# Fitting a nanobody to ribosomal protein uL23

How does a binder cover exposed hydrocarbon while accommodating the charges beside it? This site on bacterial large ribosomal subunit protein uL23 poses that problem, with greasy side chains and glutamates sharing both a helix and the C-terminal tail.

Target sequence: MDSSYVIKKPLLTEKSTVEMETGRYSFEVDRRASKTDIKEAVEALYGVKVEGVQTQVRKERERRTRFGYVKPSPTKKAIVRLREGDVIELF

Starting nanobody: QLQLVESGGGLVQAGGSMRLSCAASGSGRIIMMGWHRQAPGKQRELVAALFLGFPLYDDSVKGRFTISRDNTKNTVYLQMNSLKVEDTAVYYCARLVYDGGRGEHYWGQGTQVTVSS

Predicted structure:
């Protein structure tokens, strides 16, 4: 999968902020992305080495519209652990 | 040891524009930098930030505010266009720094932005 389609956005929460202290970075990713796709995308995007990837698919609630029920696509979260010493920096 | 130098701010007419800047000095690995604001009697809220190569914006400012950076000066800028009276607040530059196992927020002194009708 092309790296430009794998990473949708970084996730900023109190938990993800704490996790960055141990080299773990959270992203929303394409639902169809494999752990290998995510590793390659993060390495290509930031120039770092990834040692582990954990993924979780989140189930979205159905919602009612005037045309019936709509089930949004599930979202996928990835937690990417970098090689010791690697950091994603703003500058 | 880590310092944020804010500039910009002041009084502007509604519909006007203003640019804030924030330069970071000192050591530390910066992972996020941007602005929060606090109106009187309100909680401090995120306005805009650069995080892991992505700009993040509060919905109330999308399309009007633009965050950017100058890597050679370790500086971020907030361009504020189409200002409204409700944008009146103290704007705080903030950074999140990765510091030996803890993410720490560091805040600037704050700058008043006042939008008059």
């Amino acid at each position: 999968m092309d790296s430009s389609y794998v990473i949708k956005k970084p996730l900023l929460t109190e938990k993800s902020t704490v996790e960055m202290e141990t080299g773990r970075y959270s992203f929303e990713v394409d639902r169809r992305a494999s752990k290998t796709d995510i590793k390659e995308a993060v390495e290509a995007l930031y120039g770092v080495k990834v040692e582990g990837v954990q993924t979780q698919v989140r189930k979205e609630r159905e919602r009612r519209t005037r045309f019936g029920y709509v089930k949004p696509s599930p979202t996928k979260k990835a937690i990417v652990r970098l090689r010791e010493g690697d950091v994603i920096e703003l500058f | 040891q880590l310092q944020l130098v804010e500039s910009g701010g002041g009084l502007v007419q509604a519909g006007g524009s203003m640019r804030l800047s924030c330069a970071a000095s000192g050591s530390g690995r910066i992972i996020m930098m941007g602005w929060h604001r606090q109106a009187p009697g309100k909680q401090r809220e995120l306005v805009a930030a650069l995080f892991l190569g992505f700009p993040l914006y509060d919905d109330s400012v999308k399309g009007r505010f633009t965050i950017s950076r100058d890597n050679t000066k370790n500086t971020v800028y907030l361009q504020m266009n189409s200002l409204k009276v409700e944008d009146t607040a103290v704007y705080y530059c903030a950074r999140l720094v990765y510091d030996g196992g803890r993410g720490e927020h560091y805040w600037g002194q704050g700058t008043q932005v006042t939008v008059s009708s």

Every structure and binding verdict here comes from computation, not experiment. Numbering is sequential along each chain and follows no antibody scheme. Each design is built on the running best and compared with it. Swaps are always in the binder, and the partners they touch belong to the target.

## The hydrophobic face and its rim

Binder Leu50 rests against target Leu90, while Leu96 grazes Thr17 and Met20. Does L50Q/L96F cost us anything in binding?

Prediction: No cost; binding holds about level, and the start remains the running best. Gln50 still meets Leu90 and Phe96 leans on Met20, so both may be adequate stand-ins.

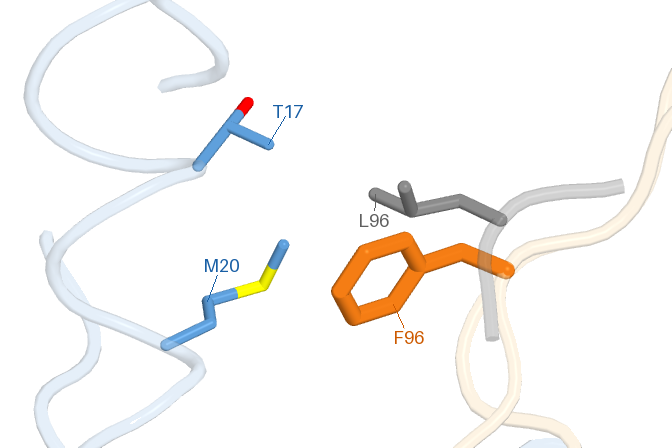
L96F beside target Thr17 and Met20, with the old side chain gray, the new one orange and target residues blue. Dashes in these pictures mark polar contacts in a single prediction; the description keeps to bonds found in a majority of the models.

Binder Ile30 lies against target Leu90 and Phe91, sharing a backbone hydrogen bond with Leu90. Phe51 covers Pro10, Leu12 and Met20. What verdict would you give I30K/F51V?

Prediction: Unfavourable; binding falls sharply. No reliable bound arrangement emerges. Adding charge and removing a ring probably both weaken hydrophobic contact, but their effects cannot be separated.

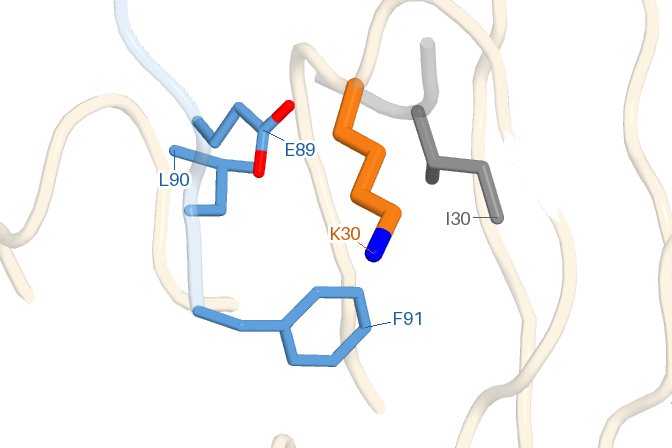
I30K with target Glu89, Leu90 and Phe91.

Consider L56G, which removes a CDR2 side chain that only brushes target Leu12. Does it raise, lower or preserve binding?

Prediction: Raises it, and L56G is carried forward. Gly56 still hardly reaches Leu12, but contacts shift elsewhere. Binder Met32 moves from Leu12 to Thr17, Ile31 replaces Arg29 against Val87, His36 gains a hydrogen bond to Glu14, and Leu52 loses one to Tyr46. Glycine's flexibility may let the binder settle differently.

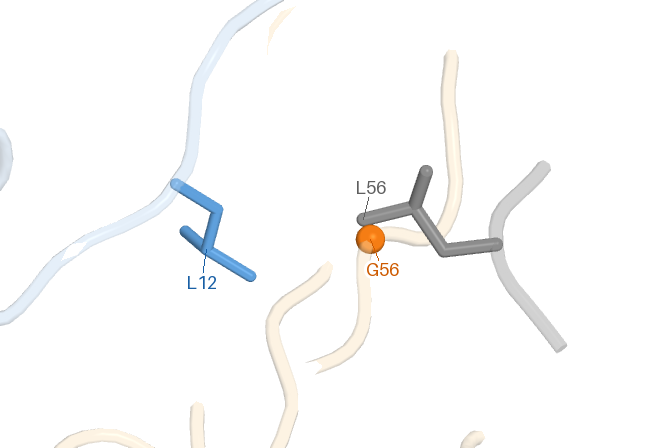
L56G with target Leu12.

## Along the target's tail

Binder Leu96 now contacts target Met20, while Tyr98 covers Gly85 and Val87 and hydrogen-bonds to the Gly85 backbone. In your assessment, does L96T/Y98W damage binding?

Prediction: It does; binding suffers badly. The complex is too uncertain to interpret. Threonine may offer too little hydrocarbon, or tryptophan too much bulk.

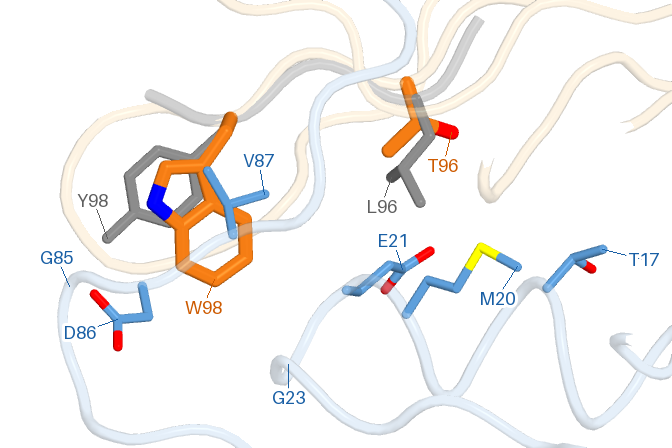
L96T/Y98W with target residues including Met20, Gly85 and Val87.

Binder Arg29 in CDR1 forms a salt bridge with target Glu89. Would the R29N design outcompete the running best?

Prediction: No, plausibly it would lose. Asn29 still touches Glu89, but a neutral amide cannot form the salt bridge, which probably explains the drop.

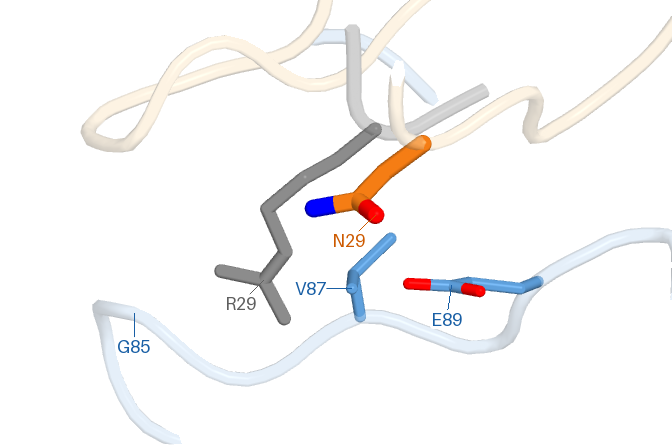
R29N with target Gly85, Val87 and Glu89.

Binder Tyr98 sets its ring against target Gly85 and Val87, with a hydrogen bond to the Gly85 backbone. Does removing its hydroxyl through Y98F cost us anything?

Prediction: No, it gains binding, and Y98F joins the running best. Phe98 keeps both ring contacts without the hydrogen bond. That bond may not have repaid the cost of stripping water from the hydroxyl.

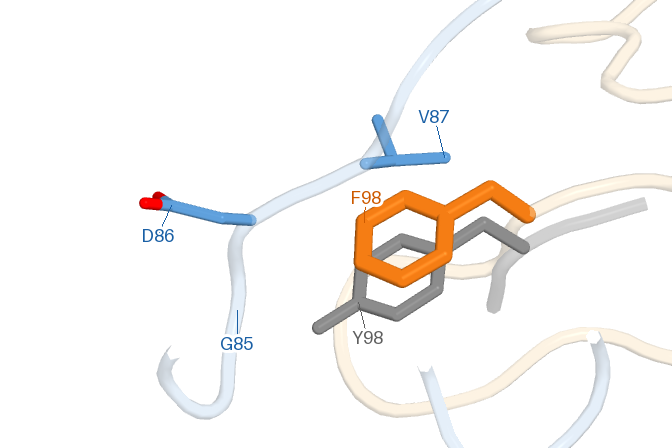
Y98F with target Gly85, Asp86 and Val87.

Binder Gly56 skims target Leu12, and Gly100 in CDR3 skims Gly85. What verdict would you give G56A/G100I?

Prediction: Unfavourable; binding goes down. Ala56 now presses on Leu12, Ile100 finds no lasting partner, and binder Leu52 replaces Phe54 against Pro10. Either loop may need glycine's backbone freedom more than an added side chain.

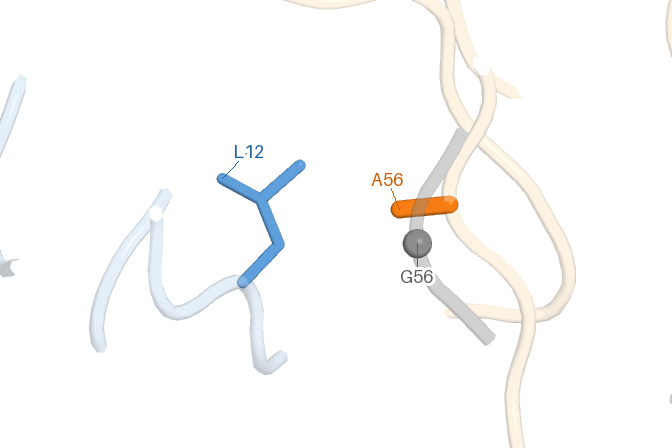
G56A with target Leu12.

## The target's helix and the CDR2 contacts

Consider M32L/H105R. Binder Met32 touches target Thr17, while His105 contacts Thr17 and hydrogen-bonds to Glu21. Does the pair raise, lower or preserve binding?

Prediction: Raises it, and both swaps are carried forward. Leu32 reaches Thr17 and Met20, while Arg105 bonds to the Thr17 backbone and forms a salt bridge with Glu21. Binder His36 and Arg44 lose their polar links to Glu14. Better coverage of Met20 or the new charge pair could outweigh that loss.

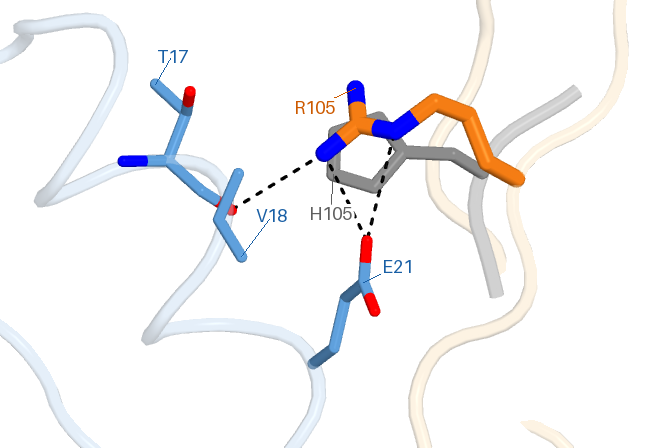
H105R with target Thr17, Val18 and Glu21.

Binder Leu52 nestles against target Tyr46 and Ile88, and Phe98 against Gly85 and Val87. Do you judge that L52I/F98Y damages binding?

Prediction: It does; binding suffers heavily. Ile52 keeps Tyr46 but loses Ile88, and Tyr98 regains its bond to Gly85. Tyrosine has already ranked below phenylalanine here, so it probably contributes, though isoleucine's share is unknown.

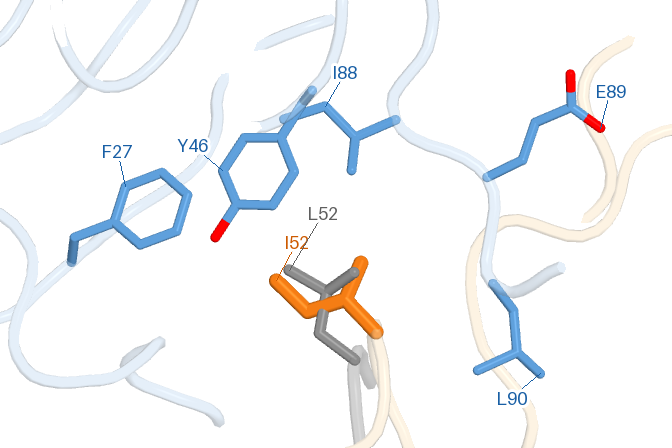
L52I with target residues including Tyr46, Ile88 and Leu90.

Binder Leu52 contacts target Tyr46 and Ile88, Pro55 grazes Leu12, and Arg105 engages Glu21 and the Thr17 backbone. Would L52I/P55E/R105H outcompete the running best?

Prediction: Yes, plausibly it would, and all three swaps are kept. Ile52 meets Tyr46 and Leu90, Glu55 has no stable partner, and His105 recovers its earlier contacts. Binder Leu32 also reaches Leu12, and His36 bonds to Glu14 again. The gain may reflect a better overall fit, but no single swap can claim it.

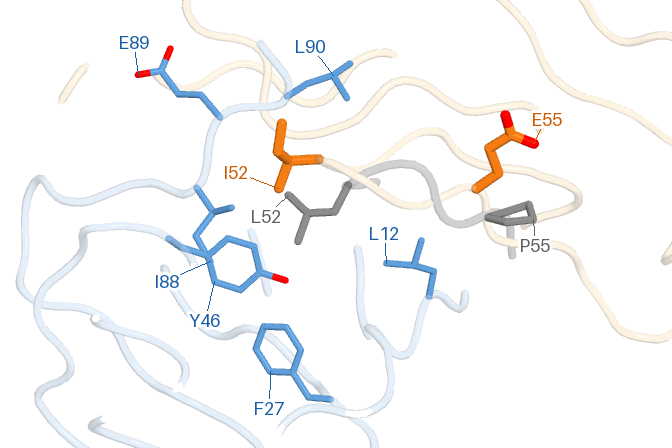
L52I/P55E with target residues including Leu12, Tyr46 and Leu90.

Binder Gly56 lies just within reach of target Leu12, while His105 touches Thr17 and bonds to Glu21. Does G56W/H105M cost us anything?

Prediction: Yes, much binding is lost. The binder has no dependable placement. Tryptophan may crowd or constrain CDR2, and methionine cannot reproduce histidine's hydrogen bond.

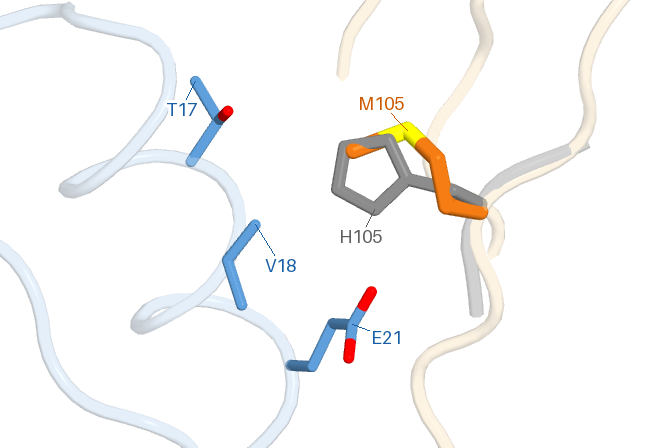
H105M laid onto the earlier design's pose, with target Thr17, Val18 and Glu21.

Binder Ile52 sits against target Tyr46 and Leu90, and His105 against Thr17 and Glu21. What verdict would you give I52L/H105Y?

Prediction: Unfavourable; binding drops steeply. Leu52 gives up Leu90 but spreads across Pro10, Tyr25, Phe27, Tyr46 and Ile88. Tyr105 hydrogen-bonds to the Thr17 backbone instead of Glu21. Binder Leu32 loses Leu12 and Thr17, and His36 loses its bond to Glu14, so a poorer fit around the helix may outweigh leucine's broader reach.

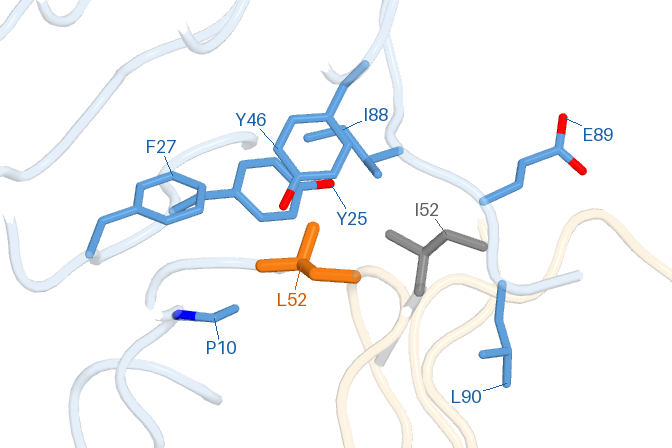
I52L with target residues including Pro10, Tyr25, Phe27, Tyr46 and Ile88.

## Across the face, from helix to tail

Consider I31N/F51P/F98T. Binder Ile31 contacts target Tyr25 and Val87; Phe51 spans Pro10, Met20, Tyr25 and Ile88; Phe98 covers Gly85 and Val87. Does this design raise, lower or preserve binding?

Prediction: Lowers it greatly. No trustworthy complex is obtained. Losing three hydrophobic side chains is a likely cause, and proline may also distort the CDR2 backbone.

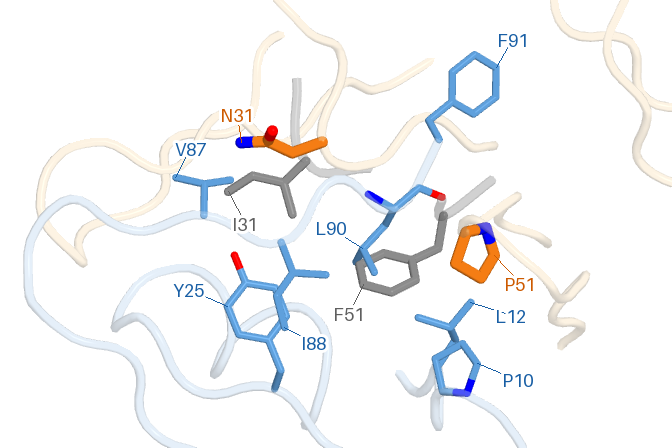
I31N/F51P with target residues including Pro10, Tyr25, Val87 and Ile88.

Binder Arg102 in CDR3 makes a salt bridge with target Glu21. In your assessment, does R102S damage binding?

Prediction: It doesn't; binding is roughly stable, and the running best keeps Arg102. Ser102 scarcely reaches Glu21. This salt bridge may add little because water competes for the charges, or because binder His105 already partners that glutamate.

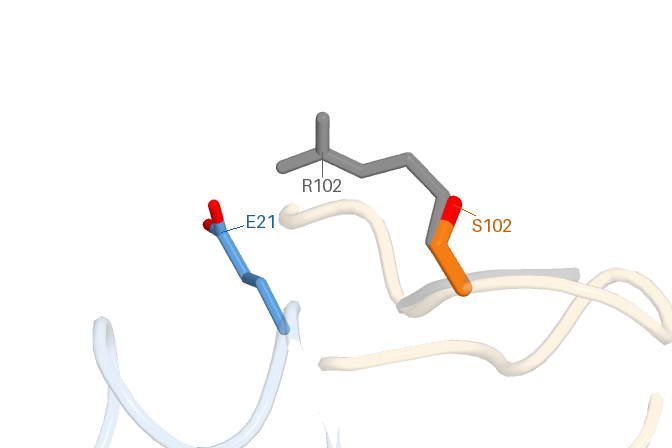
R102S with target Glu21.

Binder Leu32 touches target Leu12, Thr17 and Met20, Gly56 brushes Leu12, and Phe98 rests on Gly85 and Val87. Would L32A/G56L/F98Y outcompete the running best?

Prediction: No, plausibly it would lose by a wide margin. Its contacts cannot be assigned with confidence. The design reverses two individually favourable swaps, and alanine probably leaves a gap beside the helix.

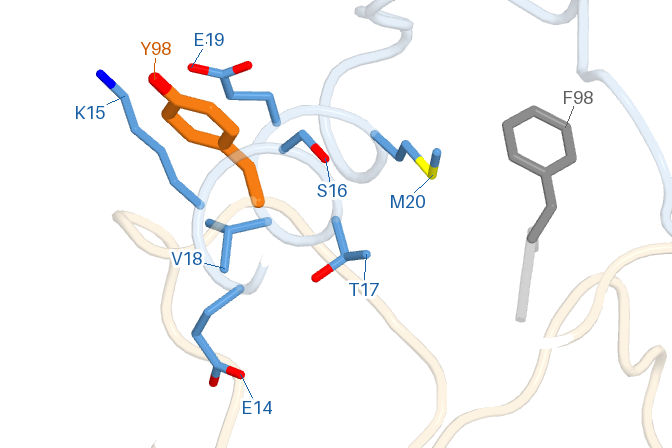
F98Y laid onto the earlier design's pose, with target Glu14 through Met20 drawn.

Binder Ile31 in CDR1 fits against target Tyr25 and Val87. Does I31F cost us anything in binding?

Prediction: Yes, a great deal is lost. Phe31 keeps both partners and adds Ile88 and Glu89. However, binder Ile30 loses its packing against Leu90, as do Leu32 against Leu12 and Arg44 against Glu14. Despite some new CDR2 contacts, the larger ring seems to push its neighbours out of place.

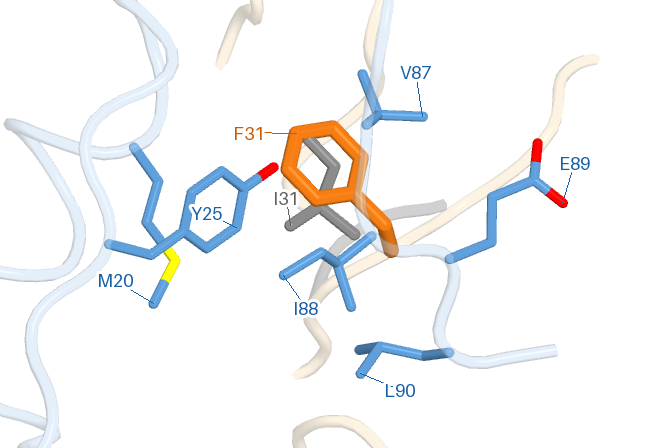
I31F with target residues including Tyr25, Val87, Ile88 and Glu89.

Binder Ala49 in CDR2 makes only glancing contact with target Leu12. What verdict would you give A49I?

Prediction: Unfavourable; binding goes far down. Ile49 reaches Leu12 and Thr17, but binder Leu32 loses Leu12 and Arg44 loses its salt bridge with Glu14. The branched side chain probably takes up room that those contacts need.

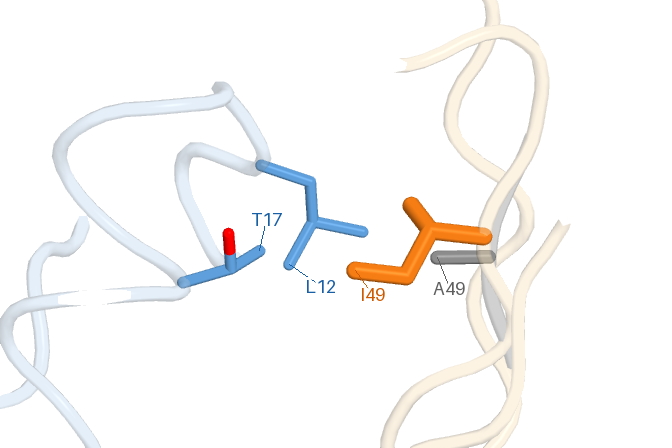
A49I with target Leu12 and Thr17.

## The assembled interface

The best design overall carries M32L/L52I/P55E/L56G/Y98F, with histidine restored at binder position 105. It is predicted to bind far better than the start, and its interface is modelled with confidence.

Final nanobody: QLQLVESGGGLVQAGGSMRLSCAASGSGRIILMGWHRQAPGKQRELVAALFIGFEGYDDSVKGRFTISRDNTKNTVYLQMNSLKVEDTAVYYCARLVFDGGRGEHYWGQGTQVTVSS

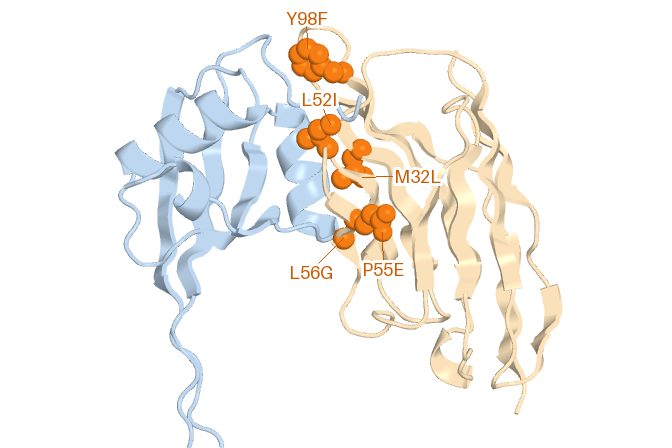
The whole final complex, with the target pale blue, the binder pale orange and side chains that differ from the start as orange spheres.

At the target's tail, the predictions favor a close hydrophobic fit. Binder Ile30 and Met33 cover Leu90 and Phe91, supported by a backbone hydrogen bond from Ile30. Position 31 prefers isoleucine to a phenyl ring, position 98 prefers phenylalanine to tyrosine, and Arg29 supplies a positive charge for Glu89.

Across the rest of the site, the favored arrangement has binder Phe51 spanning Pro10, Met20, Tyr25 and Ile88, Ile52 meeting Tyr46 and Leu90, and Leu32 covering Leu12, Thr17 and Met20. His105 offers a hydrogen bond to Glu21. These four positions change only in combinations, so their individual preferences are less certain. Framework His36 and Arg44 provide polar partners for target Glu14, while the charge on binder Arg102 appears dispensable.

The predictions also favor keeping binder positions 49 and 56 small. They argue against extra bulk at 31 or 49, even when it adds contacts, and against trading the hydrophobic side chains at 30, 31, 51 and 98 for small or polar ones.